Researcher: The target is S-ribosylhomocysteine lyase from Bacillota: MERITSFSVDHTKLDKGIYISRVDDNLTTYDIRMTVPNLQPALDPKAAHTIEHIGATLLRNGEHKDKIIYFGPMGCMTGFYLITKELDLNQVIKIVRDIYDQISKWDQEIPGAKKEECGNYTFMDLNKAKESAKEFVNSKWHHQYHYL

The starting minibinder is: GEFTADVWEHINGGEMTVEMELNGRTRTFSLTKTRDDDDDAAEDLLDDMRDFLEDAADDDEAEMIDEIMDFYEDLIDDL

Modelled complex:
């Protein structure tokens, strides 16, 4: 059985940062690793849900909206996946730093936090979302360049 | 062969620290920009980064160096 690309990455060598997880045709899946896997506490699930709502809103309304396919938390709560078309690592690092900086300073209502817009609208924590985003933006980020 | 450059960066306000590792060689670069903006320090840092990367690289890694330098030229301009 062929392993998927994310299972082939040695998570003991990952740090906080932005990584290419896999490329499928013109789609690239980015690993936004917000906590060091297995070494630091995972994200609070309410915070992650809140980050998802704010982040998706920012991305959907940003200059690259037509190139954003998906933004959502990892099941392990150590970061987010961002799926794009035709955005490279350099562009994604800038986009991610900008949206997480905005999340860290968010002073508005949480977008989509209503019964008719969300399956679990009370499962939110803006203060913890802002804390996690601020810690991430202020952290040392790791990324890699690869060539054949 | 496959080539990998590792980068660790920390940005805090107008301060930036970058550690780069290529082909077993490692170097750290730091910049502090003020509101009065003297770009000479930024240009010197970018020159030092390119010099390090070119010294550490094999001959066929030029595209990777250009990609890394494009990123830091843009980042420092926005800092």
């Amino acid at each position: 059985m062929e392993r998927i690309t994310s299972f082939s990455v040695d998570h003991t060598k990952l740090d906080k940062g932005i990584y290419i997880s896999r490329v499928d045709d013109n789609l690239t899946t980015y690993d936004i690793r917000m906590t060091v896997p297995n070494l630091q506490p995972a994200l609070d699930p309410k915070a992650a849900h809140t980050i998802e709502h704010i982040g998706a809103t920012l991305l959907r309304n940003g200059e690259h909206k037509d190139k954003i396919i998906y933004f959502g938390p990892m099941g392990c709560m150590t970061g987010f996946y961002l799926i794009t078309k035709e955005l490279d690592l350099n562009q994604v690092i800038k986009i991610v730093r900008d949206i997480y900086d905005q999340i860290s300073k968010w002073d508005q209502e949480i977008p989509g936090a209503k019964k008719e817009e969300c399956g679990n609208y009370t499962f939110m924590d803006l203060n913890k979302a802002k804390e996690s985003a601020k810690e991430f933006v202020n952290s040392k980020w790791h990324h890699q360049y690869h060539y054949l | 062969g496959e080539f990998t450059a590792d980068v660790w960066e920390h940005i805090n306000g107008g301060e930036m620290t970058v550690e780069m590792e290529l082909n077993g060689r490692t170097r750290t670069f730091s910049l502090t920009k003020t509101r009065d903006d003297d770009d000479d320090a930024a240009e010197d840092l970018l020159d030092d980064m390119r010099d390090f990367l070119e010294d550490a690289a094999d001959d066929d890694e030029a595209e990777m160096i250009d990609e890394i330098m494009d990123f830091y030229e843009d980042l420092i301009d926005d800092l």

Modeller: All structures and binding outcomes here are computed predictions, not laboratory measurements.

Researcher: What happens with binder changes D to Y at position 6 and H to D at position 10? D6 hydrogen-bonds to target H142 and Q144, while H10 bonds to target N138's backbone and touches S139 and K140.

Modeller: The variant is predicted to bind far worse than the start, our reference. Y6 meets target D15, K140 and H142, while D10 has no lasting contact. The binder's first strand slips along its partner strand in the target, suggesting that the old residues help align them.

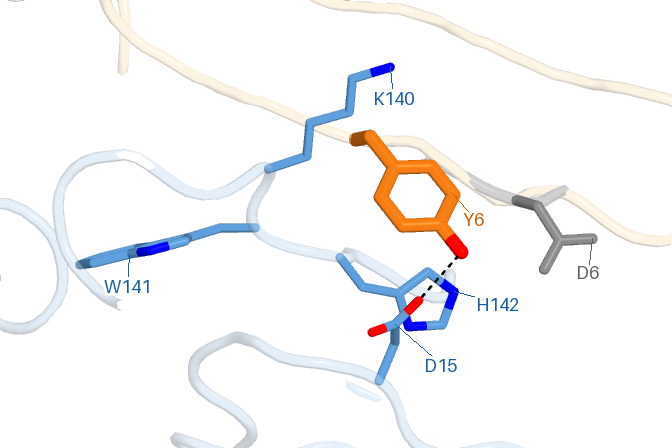
D to Y at position 6 near target D15, K140 and H142, old binder overlaid on the new pose, with the old side chain gray, the new orange and target residues blue. Dashes in these pictures mark polar contacts in a single prediction; the text counts only contacts that most of the models share.

Researcher: And F to W at position 3 with W to L at position 8? F3 lies against target Y147, pairing with its backbone, and W8 covers target K140 and H142.

Modeller: Predicted binding is far worse. The binder cannot be placed reliably, so contacts offer no explanation.

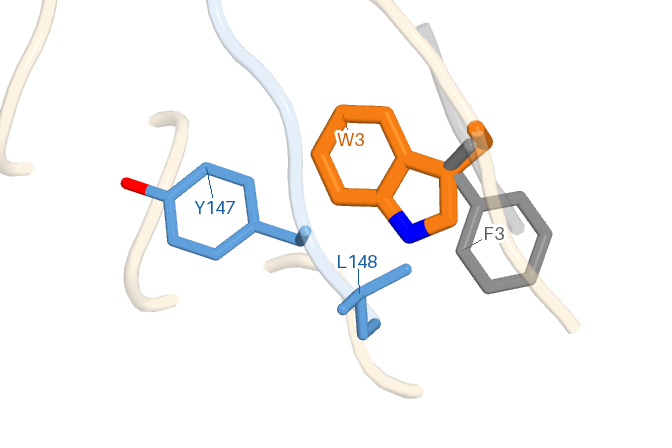
F to W at position 3, beside target Y147 and L148.

Researcher: What about F to L at position 3, beside target Y147, and E to D at position 9? E9 forms a salt bridge with target R97, pairs with W141's backbone and touches H143.

Modeller: It is predicted to bind about equally well, so the reference stays. L3 preserves the Y147 contacts, and D9 keeps the bridge and pairing while hydrogen-bonding to H143. Smaller side chains of similar chemistry apparently suffice.

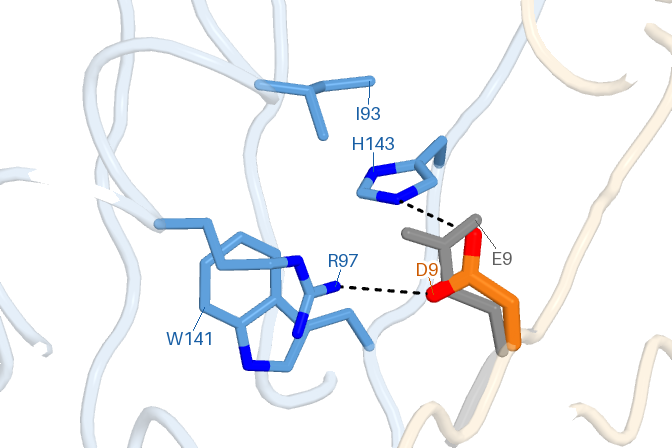
E to D at position 9, among target R97, W141 and H143.

Researcher: Take D to F at position 6 and E to I at position 9, whose acids meet target H142, Q144 and R97.

Modeller: This is predicted to bind far worse, with no dependable placement. Neither new side chain can form hydrogen bonds or salt bridges, a plausible cause.

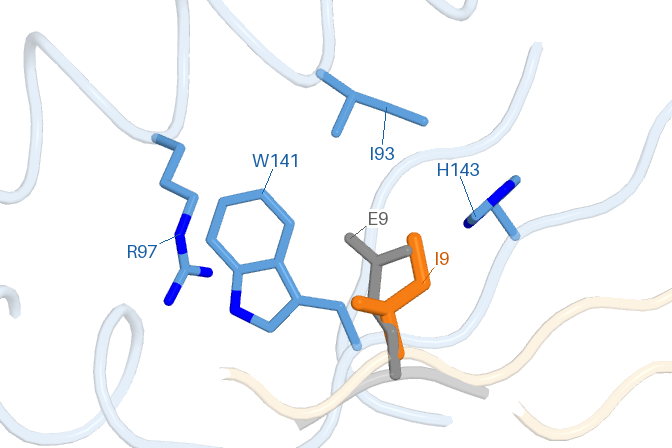
E to I at position 9, among target R97, W141 and H143.

Researcher: How about W to Y at position 8 and H to N at position 10? Both old rings touch target K140.

Modeller: The pair is predicted to bind far worse. Y8 still covers target K140 and H142, but N10 retains only K140, losing S139 and the N138 backbone bond. Asparagine may lack the reach.

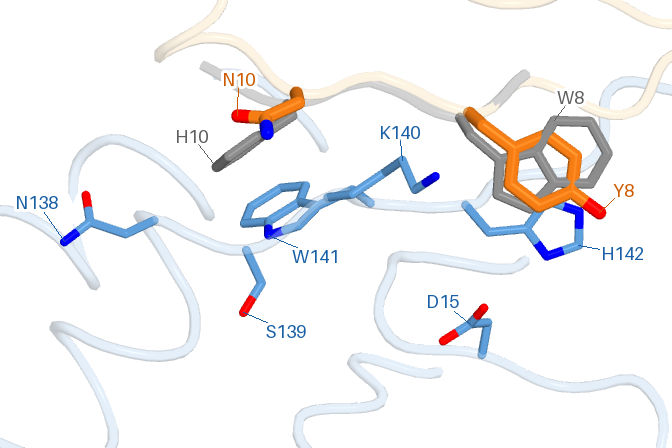
W to Y at position 8 and H to N at position 10, along target N138 through H142.

Researcher: And D to S at position 6 with I to D at position 11? D6 bonds to target H142 and Q144, and I11 rests against target R97.

Modeller: Binding is predicted to be far worse. S6 touches target K140 and H142, D11 disengages, and the strand pairing slips. Aspartate gains no salt bridge, so this spot may favor nonpolar contact with arginine's long side chain.

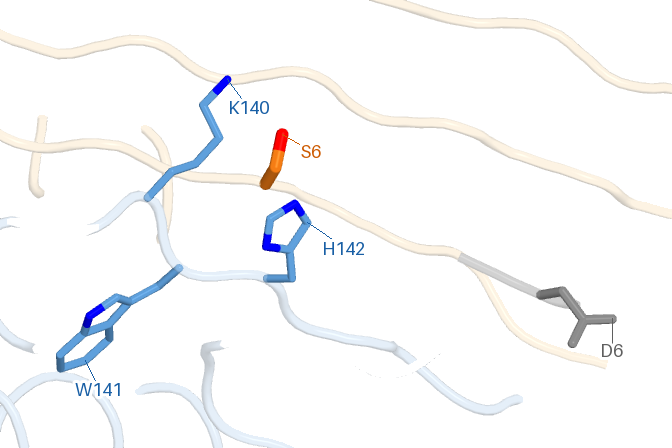
D to S at position 6 near target K140 through H142, old binder overlaid on the new pose.

Researcher: What of I to G at position 11 and I to V at position 68, in the binder's second helix? They contact target R97 and Y145, respectively.

Modeller: The variant is predicted to bind worse. Both replacements only graze those partners, probably leaving less surface buried.

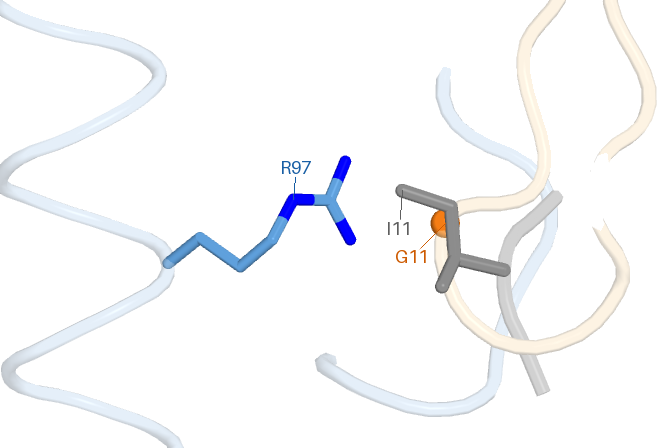
I to G at position 11, beside target R97.

Researcher: Consider E to R at position 9 and D to I at position 74. These acids form salt bridges with target R97 and K94.

Modeller: Predicted binding is worse. R9 keeps its backbone pairing, I74 has no stable partner, and both bridges disappear. This positively charged target helix likely prefers acidic neighbors.

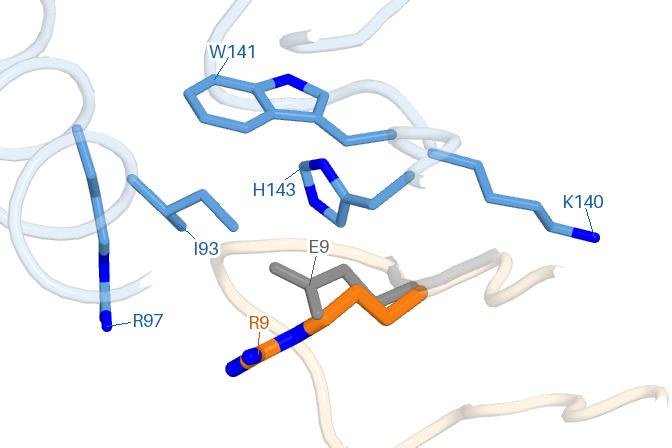
E to R at position 9, near target R97, W141 and H143.

Researcher: What about W to Y at position 8 with L to M at position 75? W8 covers target K140 and H142, while L75 has no regular target contact.

Modeller: It is predicted to bind worse. Y8 keeps both partners and M75 gains none, so the contacts leave this unexplained. The smaller ring or altered packing within the binder could matter.

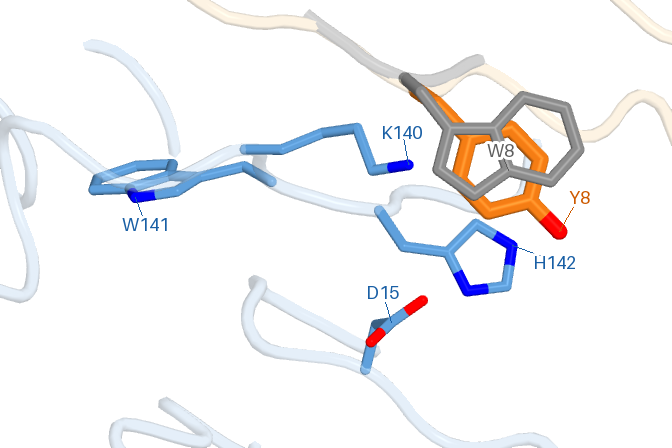
W to Y at position 8, near target K140 and H142.

Researcher: And F to M at position 71 with D to L at position 74? F71 lies against target N90, I93 and K94, and D74 pairs with that lysine.

Modeller: Worse binding is predicted. M71 touches target N90 and Y145, leaving I93 and K94, and L74 disengages. Binder D78 takes over the salt bridge, apparently without making up for the losses.

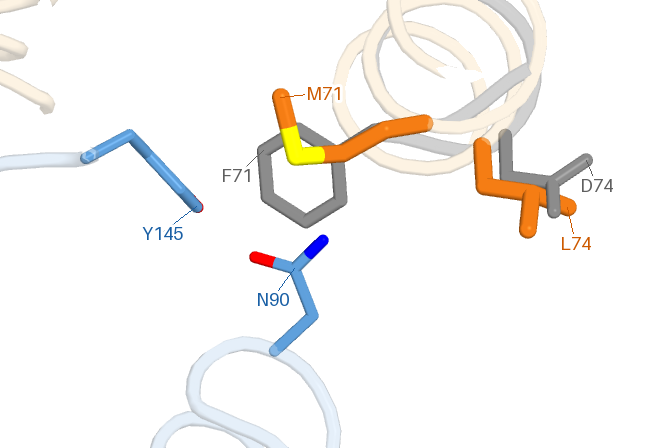
F to M at position 71 and D to L at position 74 with target N90 and Y145, old binder overlaid on the new pose.

Researcher: Take D to E at position 6 and E to I at position 63. D6 bonds to target H142 and Q144, and E63 contacts target Y147.

Modeller: This variant is predicted to bind worse. E6 retains both bonding partners, whereas I63 loses Y147. That points toward position 63, though neither change is isolated.

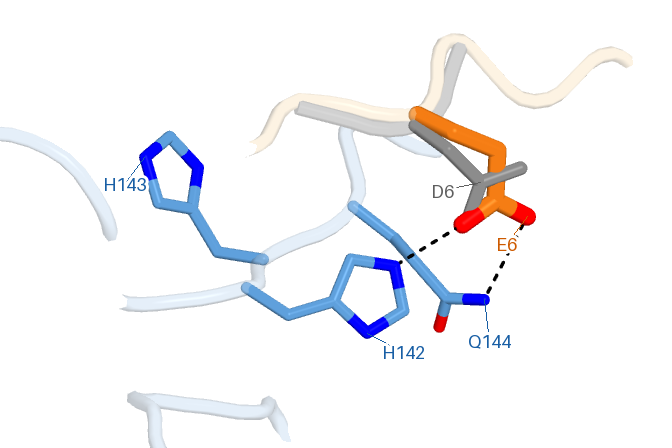
D to E at position 6, beside target H142 through Q144.

Researcher: How about F to H at position 3 and E to H at position 67? Both old residues contact target Y147, and E67 also touches target Y145 and has a backbone hydrogen bond with N90.

Modeller: The pair is predicted to bind better and becomes the reference. H3 preserves the Y147 contacts. H67 adds hydrogen bonds to target D88 and N90 and lies against both tyrosines. A ring that also hydrogen-bonds may suit this mixed aromatic and polar patch, though either change could contribute.

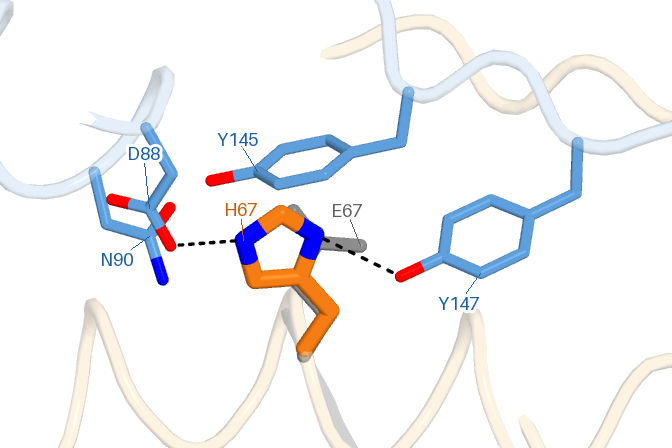
E to H at position 67, among target D88, N90, Y145 and Y147.

Researcher: From that reference, what of H to Y at position 3 and W to L at position 8? H3 meets target Y147, and W8 target K140 and H142.

Modeller: It is predicted to bind worse. Y3 adds contact with target Y145, but L8 loses H142. Leucine probably cannot replace tryptophan's broad face.

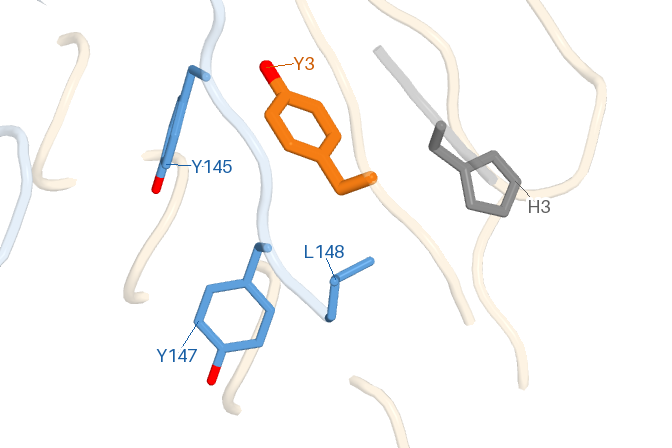
H to Y at position 3, near target Y145, Y147 and L148.

Researcher: And T to L at position 4 with I to D at position 11? T4 touches target Q144 and hydrogen-bonds to H146, while I11 leans on target R97.

Modeller: Predicted binding is far worse. L4 now pairs with target Y145's backbone and touches Y147, while D11 loses R97. Removing both threonine's hydroxyl and isoleucine's packing may unsettle the strand.

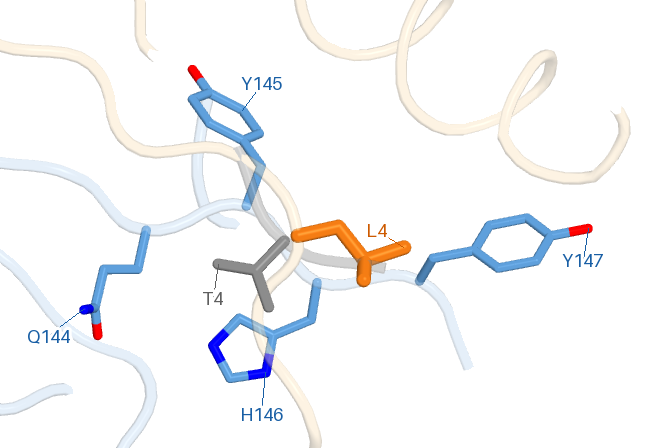
T to L at position 4, along target Q144 through Y147.

Researcher: Consider T to V at position 4, facing target Q144 and H146, and W to L at position 8, facing target K140 and H142.

Modeller: This is predicted to bind far worse. L8 keeps both partners here, but V4 pairs with target Y145's backbone, and binder H3 loses target Y147. Valine resembles threonine without the hydroxyl, hinting that this group helps align the strand, although losing tryptophan may also matter.

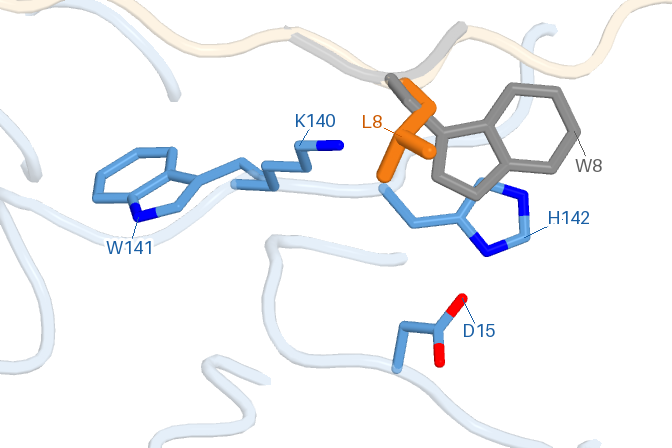
W to L at position 8, near target K140 and H142.

Researcher: What about W to Y at position 8 and F to I at position 71? W8 covers target K140 and H142, and F71 now touches target N90 and I93.

Modeller: The variant is predicted to bind far worse. Y8 keeps its partners, I71 trades I93 for target Y145, and binder H67 loses its bonds to target D88 and N90. Phenylalanine may help seat the helix, though the changes cannot be separated.

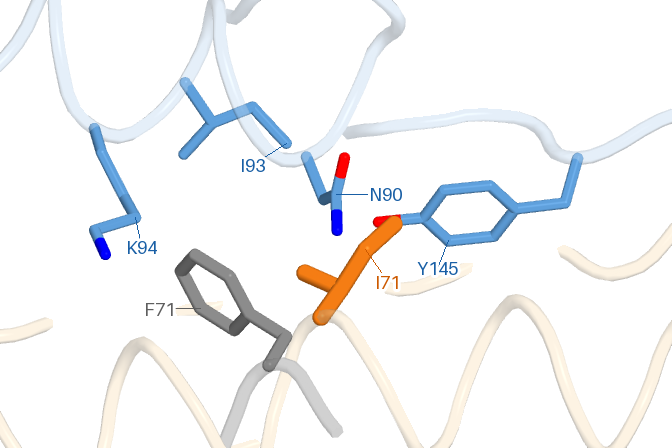
F to I at position 71, among target N90, I93, K94 and Y145.

Researcher: And D to N at position 6 with H to Q at position 10? D6 bonds to target H142 and Q144, and H10 contacts target N138 through K140.

Modeller: Together they are predicted to bind better, and both enter the reference. N6 and Q10 keep those partners, including the hydrogen bonds. Neutral amides of similar reach appear to fit, but the contacts do not explain the gain.

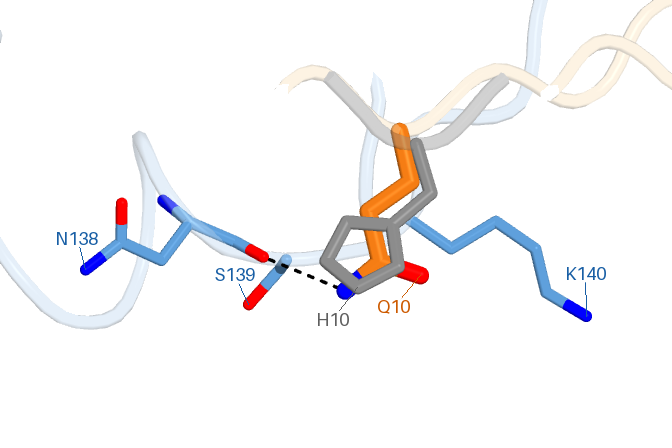
H to Q at position 10, beside target N138, S139 and K140.

Researcher: Which design is best overall?

Modeller: The one carrying H3, N6, Q10 and H67, predicted to bind far better than the start: GEHTANVWEQINGGEMTVEMELNGRTRTFSLTKTRDDDDDAAEDLLDDMRDFLEDAADDDEAEMIDHIMDFYEDLIDDL

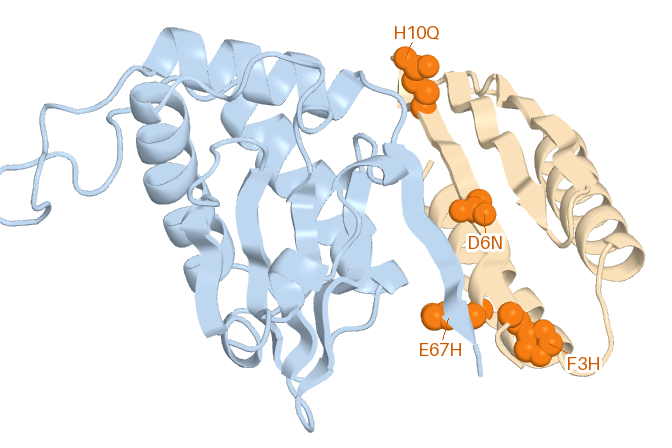
The final complex, with the target pale blue, the binder pale orange and side chains that differ from the start as orange spheres.

Researcher: What does this target want from a binder?

Modeller: The predictions favor a strand whose positions 3, 5, 7 and 9 pair with the backbone of target Y147, Y145, H143 and W141. Along it, they favor threonine at 4, amides at 6 and 10, tryptophan at 8, and an acid at 9 with isoleucine at 11 facing target R97. Position 3 appears more tolerant.

On the binder's helix, they favor E63, M64 and I68 against the target tyrosines, histidine at 67, phenylalanine at 71 against target I93, and acids at 74 and 78 facing target K94.

Because the changes come in pairs, these preferences are inferences. The predictions argue against shrinking W8, I11 or F71, removing the salt bridges, or putting nonpolar side chains at positions 4 and 6.